Side chains at the interface of a minibinder and a HicB antitoxin

The target was a HicB family antitoxin from a type II toxin-antitoxin system of Senegalimassilia faecalis. Its site combined a hydrophobic helix face, neighbouring strands and an acidic patch.

Target sequence: MPAQKKGTAMDYIYEGRLEWVEDCWIASVPAFPGCFGSGESIERAVSAGAVALRLFIADFLDNGEALPDPKIPETPQIVFCVEVDSKFIQTSKCLTTELAAEELEATPAHVSQLVKAGELDAATIDGKELITIASVNDWPNQHSTEQ

Starting minibinder, 85 residues: QNFDLSPDELRLLRIFKRVMRADLQDLDDEGASDEKIMKKMKKMLHQFFKNLGISHEQMEKLYEEYFGEFFDAFFRRRRRRRRRR

In silico complex, binder last:
Amino acid sequence: MPAQKKGTAMDYIYEGRLEWVEDCWIASVPAFPGCFGSGESIERAVSAGAVALRLFIADFLDNGEALPDPKIPETPQIVFCVEVDSKFIQTSKCLTTELAAEELEATPAHVSQLVKAGELDAATIDGKELITIASVNDWPNQHSTEQ
Amino acid sequence: QNFDLSPDELRLLRIFKRVMRADLQDLDDEGASDEKIMKKMKKMLHQFFKNLGISHEQMEKLYEEYFGEFFDAFFRRRRRRRRRR
Repeated sequence: MPAQKKGTAMDYIYEGRLEWVEDCWIASVPAFPGCFGSGESIERAVSAGAVALRLFIADFLDNGEALPDPKIPETPQIVFCVEVDSKFIQTSKCLTTELAAEELEATPAHVSQLVKAGELDAATIDGKELITIASVNDWPNQHSTEQ
Repeated sequence: QNFDLSPDELRLLRIFKRVMRADLQDLDDEGASDEKIMKKMKKMLHQFFKNLGISHEQMEKLYEEYFGEFFDAFFRRRRRRRRRR
């Protein structure tokens, strides 16, 4: 049990490993198979690895899955400490209006119109409207000028 | 040849697609070339399948089945944005 049970932000700590592979760094998280970041520098690889770890943790928590035990060896190469809360879990299932527009090959204004029409689902998080990935995936791409 | 992904592996794939979307978007925002983005994608996929214990010789079929449309859509959108110069 980490020290987070007092209502503070929930931090998750996992061992990370660095490896140089051909022409880039890989920062992996052994506790989560497939969880890694990569980049041309250590800092880019570690930064990407932290993002990956947050997304893996968010998905496990959203699906009620038990997280791997956060066992840290006595001499770790690196240690990730990432924050995941309910807001991040909800945000991780959404796209910005700009990204949703790109996915649908539309404009952000058109995306907003689709939300108002009830054809896309949105969530408001920190006063910002975000479009659920599920509704974008369910929306058929039938808007075409081609004959 | 049992290249079907287990339910647990399919879950990891779903999460990994979101990780890859974030990384590729960062490269796109930095103005990376199509060649650089394609190299990054191939390296990420290779590493992902390696972490799952899947051999390199079998990765091409899995790439086509699970990622092909994702990448085609990504580069199609990217080419559209670049037309504005």

All structures and binding outcomes here were computed predictions, and none was measured in an experiment. Each design was made by swapping binder residues in the template, meaning the best design so far, and was compared with it.

The first swap, R21V, replaced a helix 1 arginine that formed a salt bridge with target Glu103. Introduced into the binder, it compromised predicted affinity. Valine made no lasting contact, probably being too short to reach the target, and it had no charge to pair with glutamate.

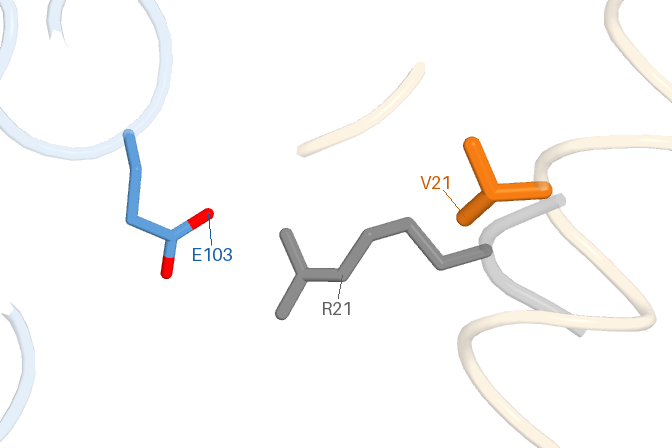
R21V beside target Glu103, with the old side chain gray, the new one orange and the target blue. Here and below, any dashes link polar atoms that lie close in one sampled model; the text follows the consensus of the predictions, so the two can differ.

K40R changed a helix 2 lysine that hydrogen-bonded to the backbone and side chain of target Ser38. In its presence, modelled binding appeared diminished. Arginine kept the charge but only grazed target Ser38, Gly39 and Glu40, suggesting that hydrogen-bond geometry mattered more than charge alone.

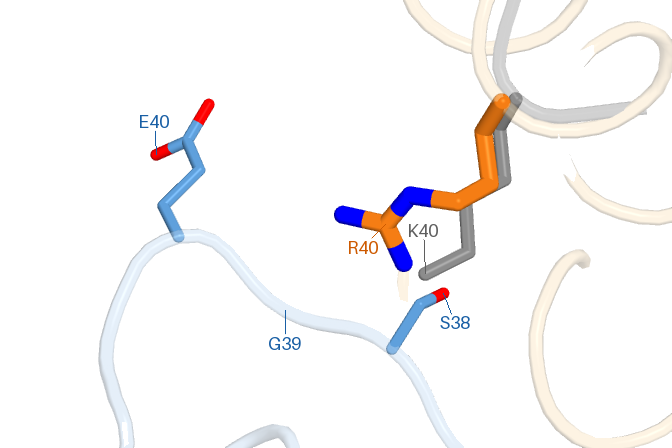
K40R with target Ser38, Gly39 and Glu40.

R11Y+I15L altered helix 1, where Arg11 paired with target Asp59 and Glu65 and lay against Phe60, while binder Ile15 touched target Leu55, Phe56 and Asp59. The pair was evaluated for binding, and the prediction was unfavorable. Tyrosine traded the salt bridges for hydrogen bonds to target Asp59, and leucine shifted from target Leu55 to Phe60. Either could have been responsible.

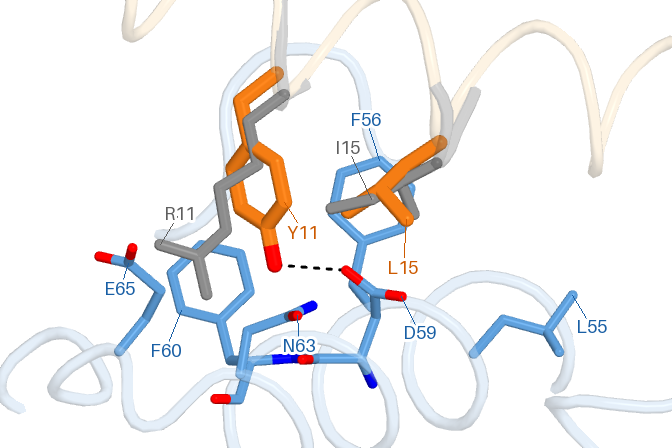
R11Y+I15L with target Leu55, Phe56, Asp59, Phe60 and Glu65.

I15L alone replaced the same isoleucine over target Leu55, Phe56 and Asp59. With this swap, the binder was predicted to bind more loosely. Both Leu15 and binder Val19 lost touch with target Leu55, so moving the side-chain branch one carbon outward probably spoiled a close fit.

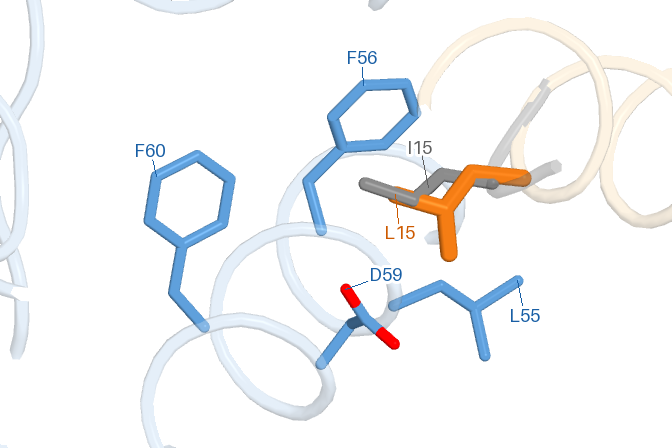
I15L with target Leu55, Phe56, Asp59 and Phe60.

F48Y+R81Q changed Phe48 in helix 2, which rested on target Gly34 and Phe36, and Arg81 in helix 3, which paired with target Glu102. Together the swaps severely compromised predicted affinity. Tyr48 scarcely reached target Phe36, and Gln81 held no contact. The added hydroxyl may have suited this nonpolar spot poorly, but its cost could not be separated from the lost salt bridge.

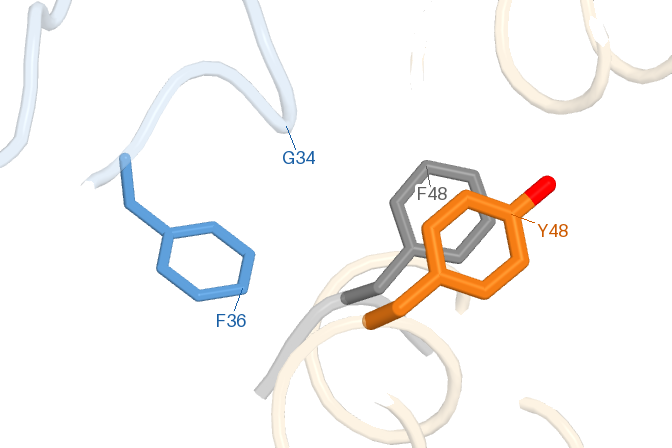
F48Y with target Gly34 and Phe36.

R18K replaced a helix 1 arginine that hydrogen-bonded to the backbone and side chain of target Ser92. In its presence, modelled binding appeared enhanced, and this design became the template. Lysine kept only the backbone bond, while binder Arg21 gained contact with target Leu95. The slimmer side chain may have let its neighbours settle, though the contacts gave no clear explanation.

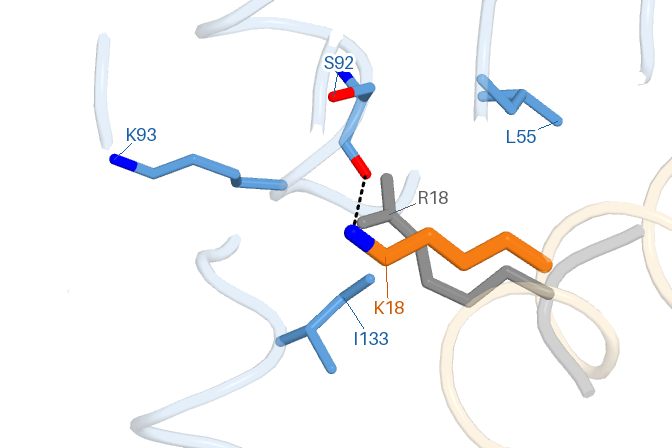
R18K with target Leu55, Ser92, Lys93 and Ile133.

K43I+N51Q altered helix 2. Lys43 paired with target Glu22 and Asp23 and also contacted target Val21 and Cys24, while binder Asn51 touched target Gly34. The computed verdict on binding was favorable, and both swaps entered the template. Ile43 made only glancing contacts, but Gln51 hydrogen-bonded to target Ser28 and the Gly34 backbone. Glutamine's longer reach plausibly helped, although neither swap was tried alone.

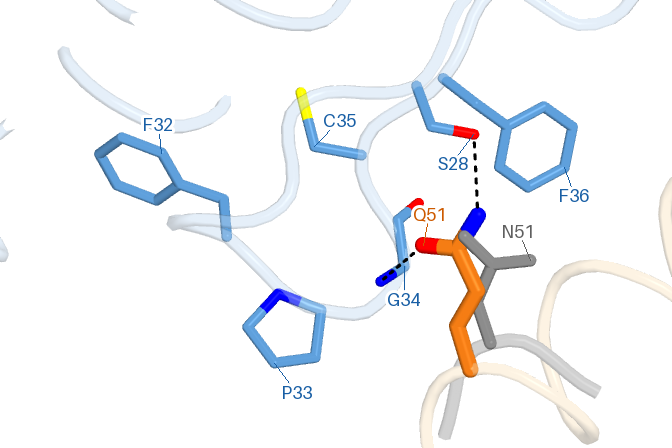
N51Q with target Ser28, Pro33, Gly34 and Phe36.

I15T returned to the isoleucine lying against target Leu55, Phe56 and Asp59. With threonine there, the binder was predicted to bind as before, and the template stayed. Thr15 still touched target Leu55 and Phe56. Threonine branches at the beta carbon, like isoleucine and unlike leucine, so shape seemed to count for more than hydrophobicity.

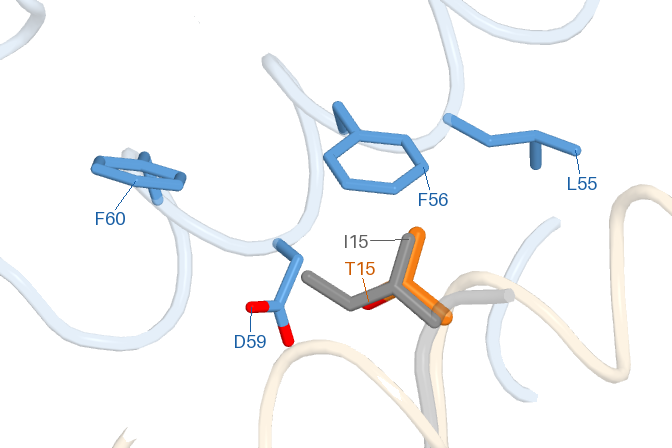
I15T with target Leu55, Phe56, Asp59 and Phe60.

R11L+R77T replaced Arg11, which touched target Phe60 and paired with Glu65, and helix 3 Arg77, which leaned on target Glu102. Predicted affinity was conserved, and the pair was not kept. Leu11 touched target Glu65, Thr77 bonded to the target's Glu102 backbone, and binder Lys18 gained a salt bridge to target Asp59, perhaps offsetting the one lost.

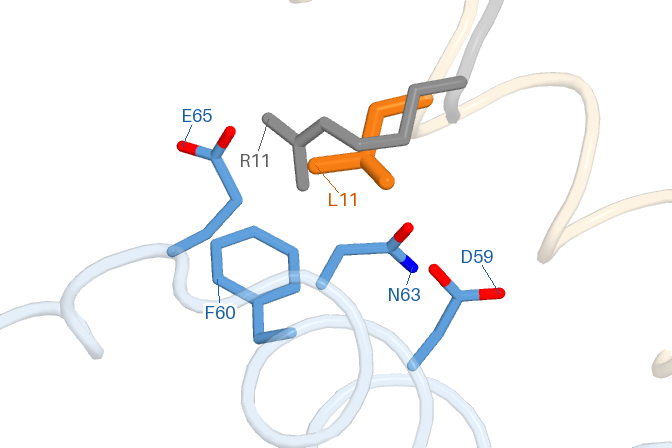
R11L with target Asp59, Phe60, Asn63 and Glu65.

Q51D+L52M+R77Y changed the glutamine bonded to target Ser28 and Gly34, a leucine on target Pro33 and the arginine on target Glu102. Modelled binding appeared unaffected, leaving the template unchanged. Asp51 lost the hydrogen bonds and Met52 found no stable partner, whereas Tyr77 spread across target Glu98, Leu99 and Glu102. Gains and losses may have cancelled.

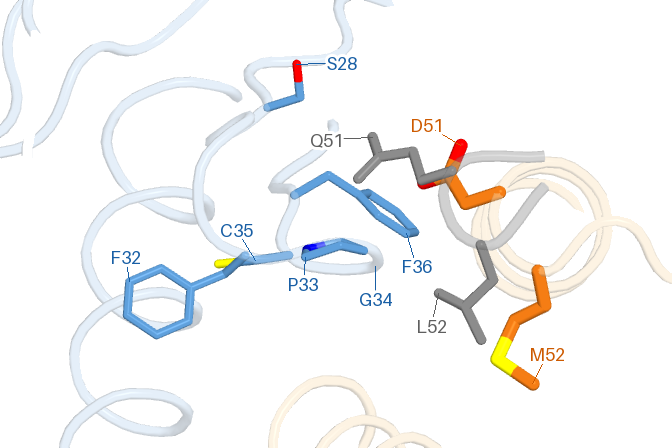
Q51D+L52M with target Ser28, Pro33, Gly34 and Phe36.

L12I+D23E+R77Y changed two helix 1 residues, Leu12 on target Phe56 and Asp23 just brushing target Ser38 and Ala48, along with binder Arg77 on target Glu102. The prediction for binding was favorable, and all three joined the template. Ile12 kept its predecessor's contact, and Tyr77 again covered target Glu98, Leu99 and Glu102. Binder Glu23 lay against target Ala48 and hydrogen-bonded to the backbone and side chain of Ser38. Its extra methylene probably supplied the reach, but the gain could not be assigned to one swap.

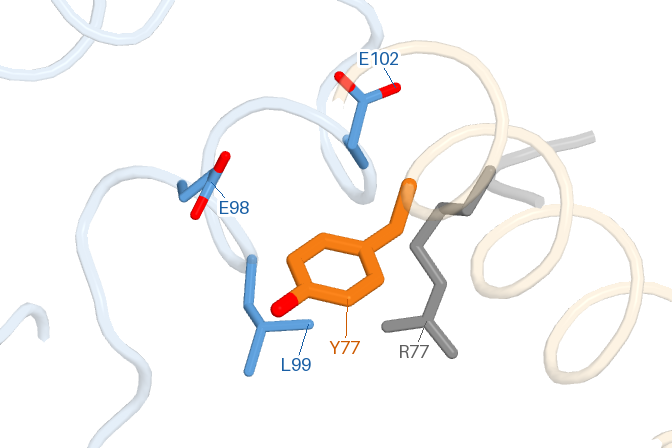
R77Y with target Glu98, Leu99 and Glu102.

F16I+I43P+Q47A changed residues facing the strands: Phe16 on target Phe36, Ile43 on target Cys24, and Gln47 on target Ile26 and Phe36. With these swaps, the binder was predicted to bind far more loosely. Ile16 and Pro43 lost contact, Ala47 reached only target Phe36, and binder Lys18 and Glu23 lost their hydrogen bonds. Smaller side chains probably thinned the packing, and proline may have distorted helix 2.

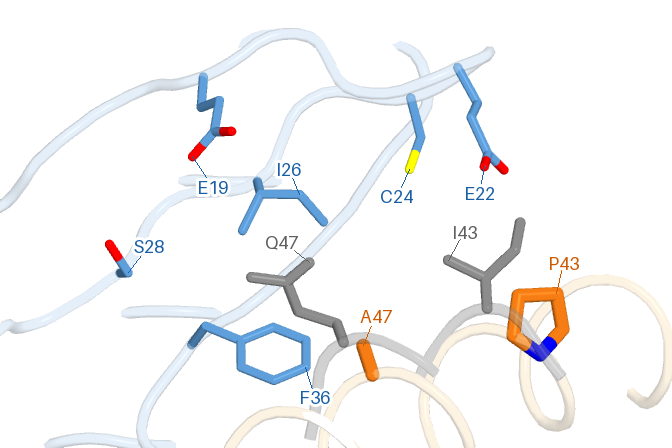
I43P+Q47A with target Cys24, Ile26, Ser28 and Phe36.

R11F put an aromatic ring in place of the arginine contacting target Phe60 and Glu65. Introduced alone, it conserved predicted affinity and was not carried forward. Phe11 lay against target Asp59, Phe60, Asn63 and Glu65, and binder Lys18 paired with target Asp59, which together may have compensated for the missing salt bridge.

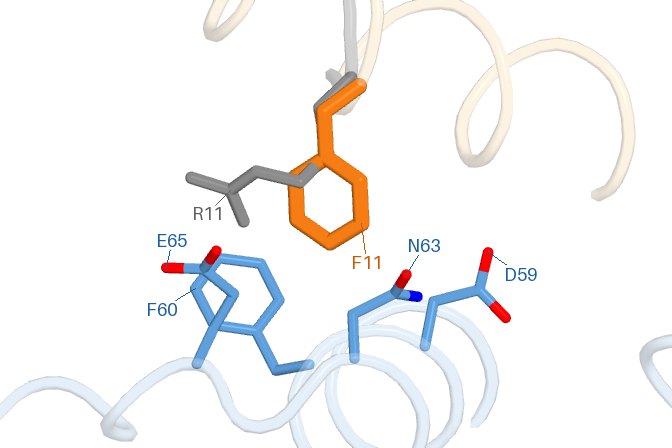
R11F with target Asp59, Phe60, Asn63 and Glu65.

R11L, now on its own, replaced that same arginine beside target Phe60 and Glu65. In its presence, modelled binding appeared unaffected, and the template stood. Leucine touched both residues, and binder Lys18 again paired with target Asp59. A charge at position 11 therefore seemed dispensable.

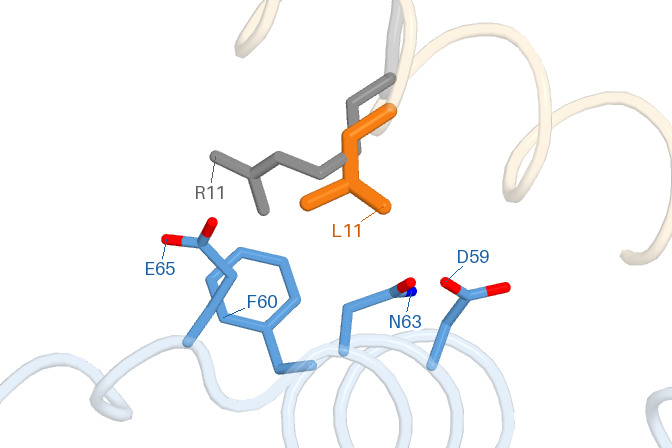
R11L with target Asp59, Phe60, Asn63 and Glu65.

I15T+K42R+L52M changed Ile15 on the target's hydrophobic helix face, Lys42, which had no regular partner, and Leu52, which now only skimmed target Pro33 and Gly34. The computed verdict on binding was neutral, and none was kept. Thr15 again held target Leu55 and Phe56, while Arg42 and Met52 stayed peripheral, probably explaining the tolerance.

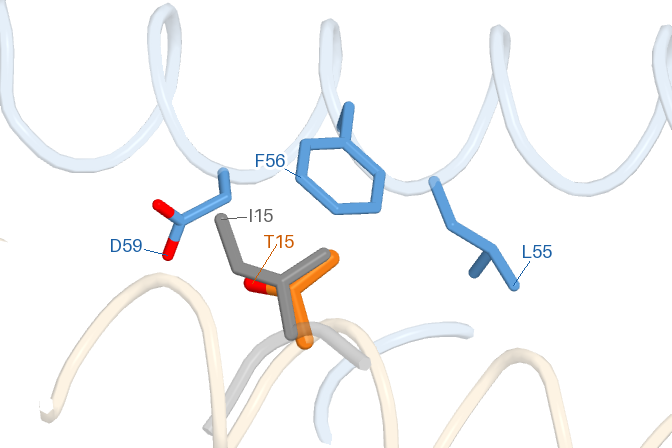
I15T with target Leu55, Phe56 and Asp59.

R11F+R14E+Q51E replaced the arginines paired with target Glu65 and Asp59, respectively, and the glutamine bonded to target Ser28 and Gly34. The resulting binder was predicted to bind as before, so the template remained. Glu14 made no lasting contact, and Glu51 kept the bond to target Gly34 but lost Ser28. Broad packing by Phe11, with binder Lys18 taking over target Asp59, may have covered the losses.

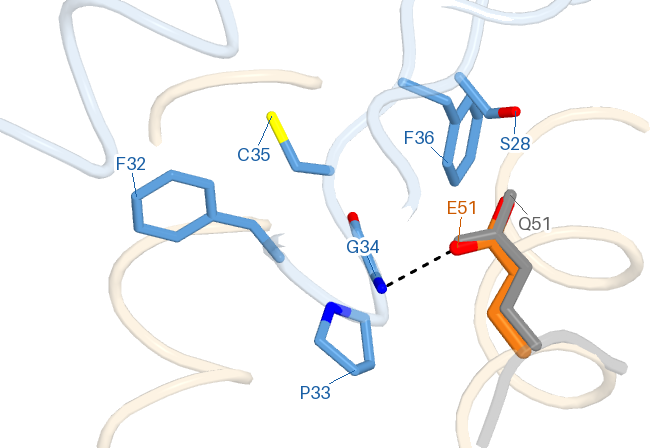
Q51E with target Ser28, Pro33, Gly34 and Phe36.

I12M+R76H changed Ile12, on target Phe56, and helix 3 Arg76, which bonded to the target's Glu102 backbone and touched its Glu105. Introduced together, the swaps compromised predicted affinity. Met12 reached target Phe56 and Phe60, but His76 disengaged, and binder Val19, Arg21 and Lys40 each gave up a contact. Histidine's shorter reach or a shift around methionine could have been the cause.

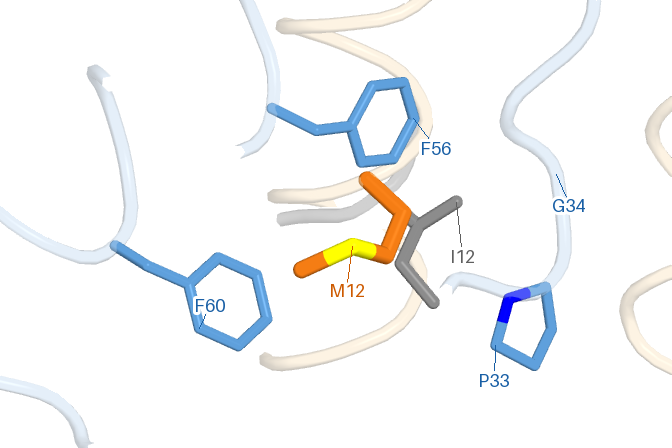
I12M with target Pro33, Gly34, Phe56 and Phe60.

The best design overall carried L12I+R18K+D23E+K43I+N51Q+R77Y. It was predicted to bind far better than the starting design, with a confidently modelled interface.

Final sequence: QNFDLSPDELRILRIFKKVMRAELQDLDDEGASDEKIMKKMKIMLHQFFKQLGISHEQMEKLYEEYFGEFFDAFFRYRRRRRRRR

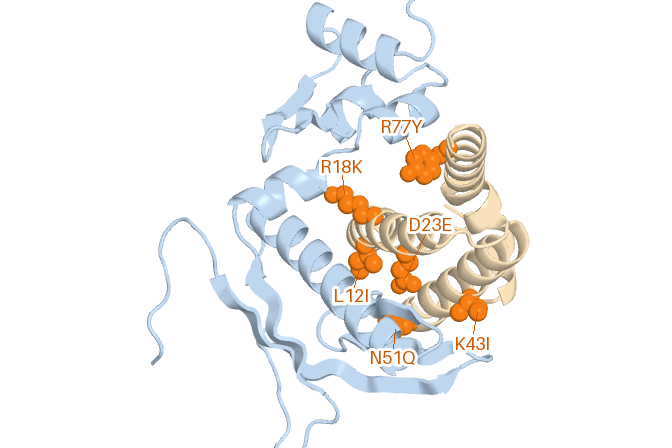
The final complex, with the target pale blue, the binder pale orange and the side chains that differ from the start as orange spheres.

Taken together, the predictions favored a hydrophobic centre, with binder Ile12, Ile15 and Val19 around target Phe56, and binder Phe16 and Phe48 on target Phe36. Position 15 did best with a beta-branched side chain. Around that centre they favored polar groups able to reach the target's backbone: lysine at binder positions 18 and 40 and, within combined swaps, glutamate at 23 and glutamine at 51. Binder Arg76 and Tyr77 covered the acidic patch around target Glu102, while position 11 accepted arginine, leucine or phenylalanine.

The predictions argued against leucine at binder position 15, valine at 21 and arginine at 40, and against I12M+R76H. The largest predicted losses came from F48Y+R81Q and F16I+I43P+Q47A, both of which, among other effects, disturbed the packing on target Phe36.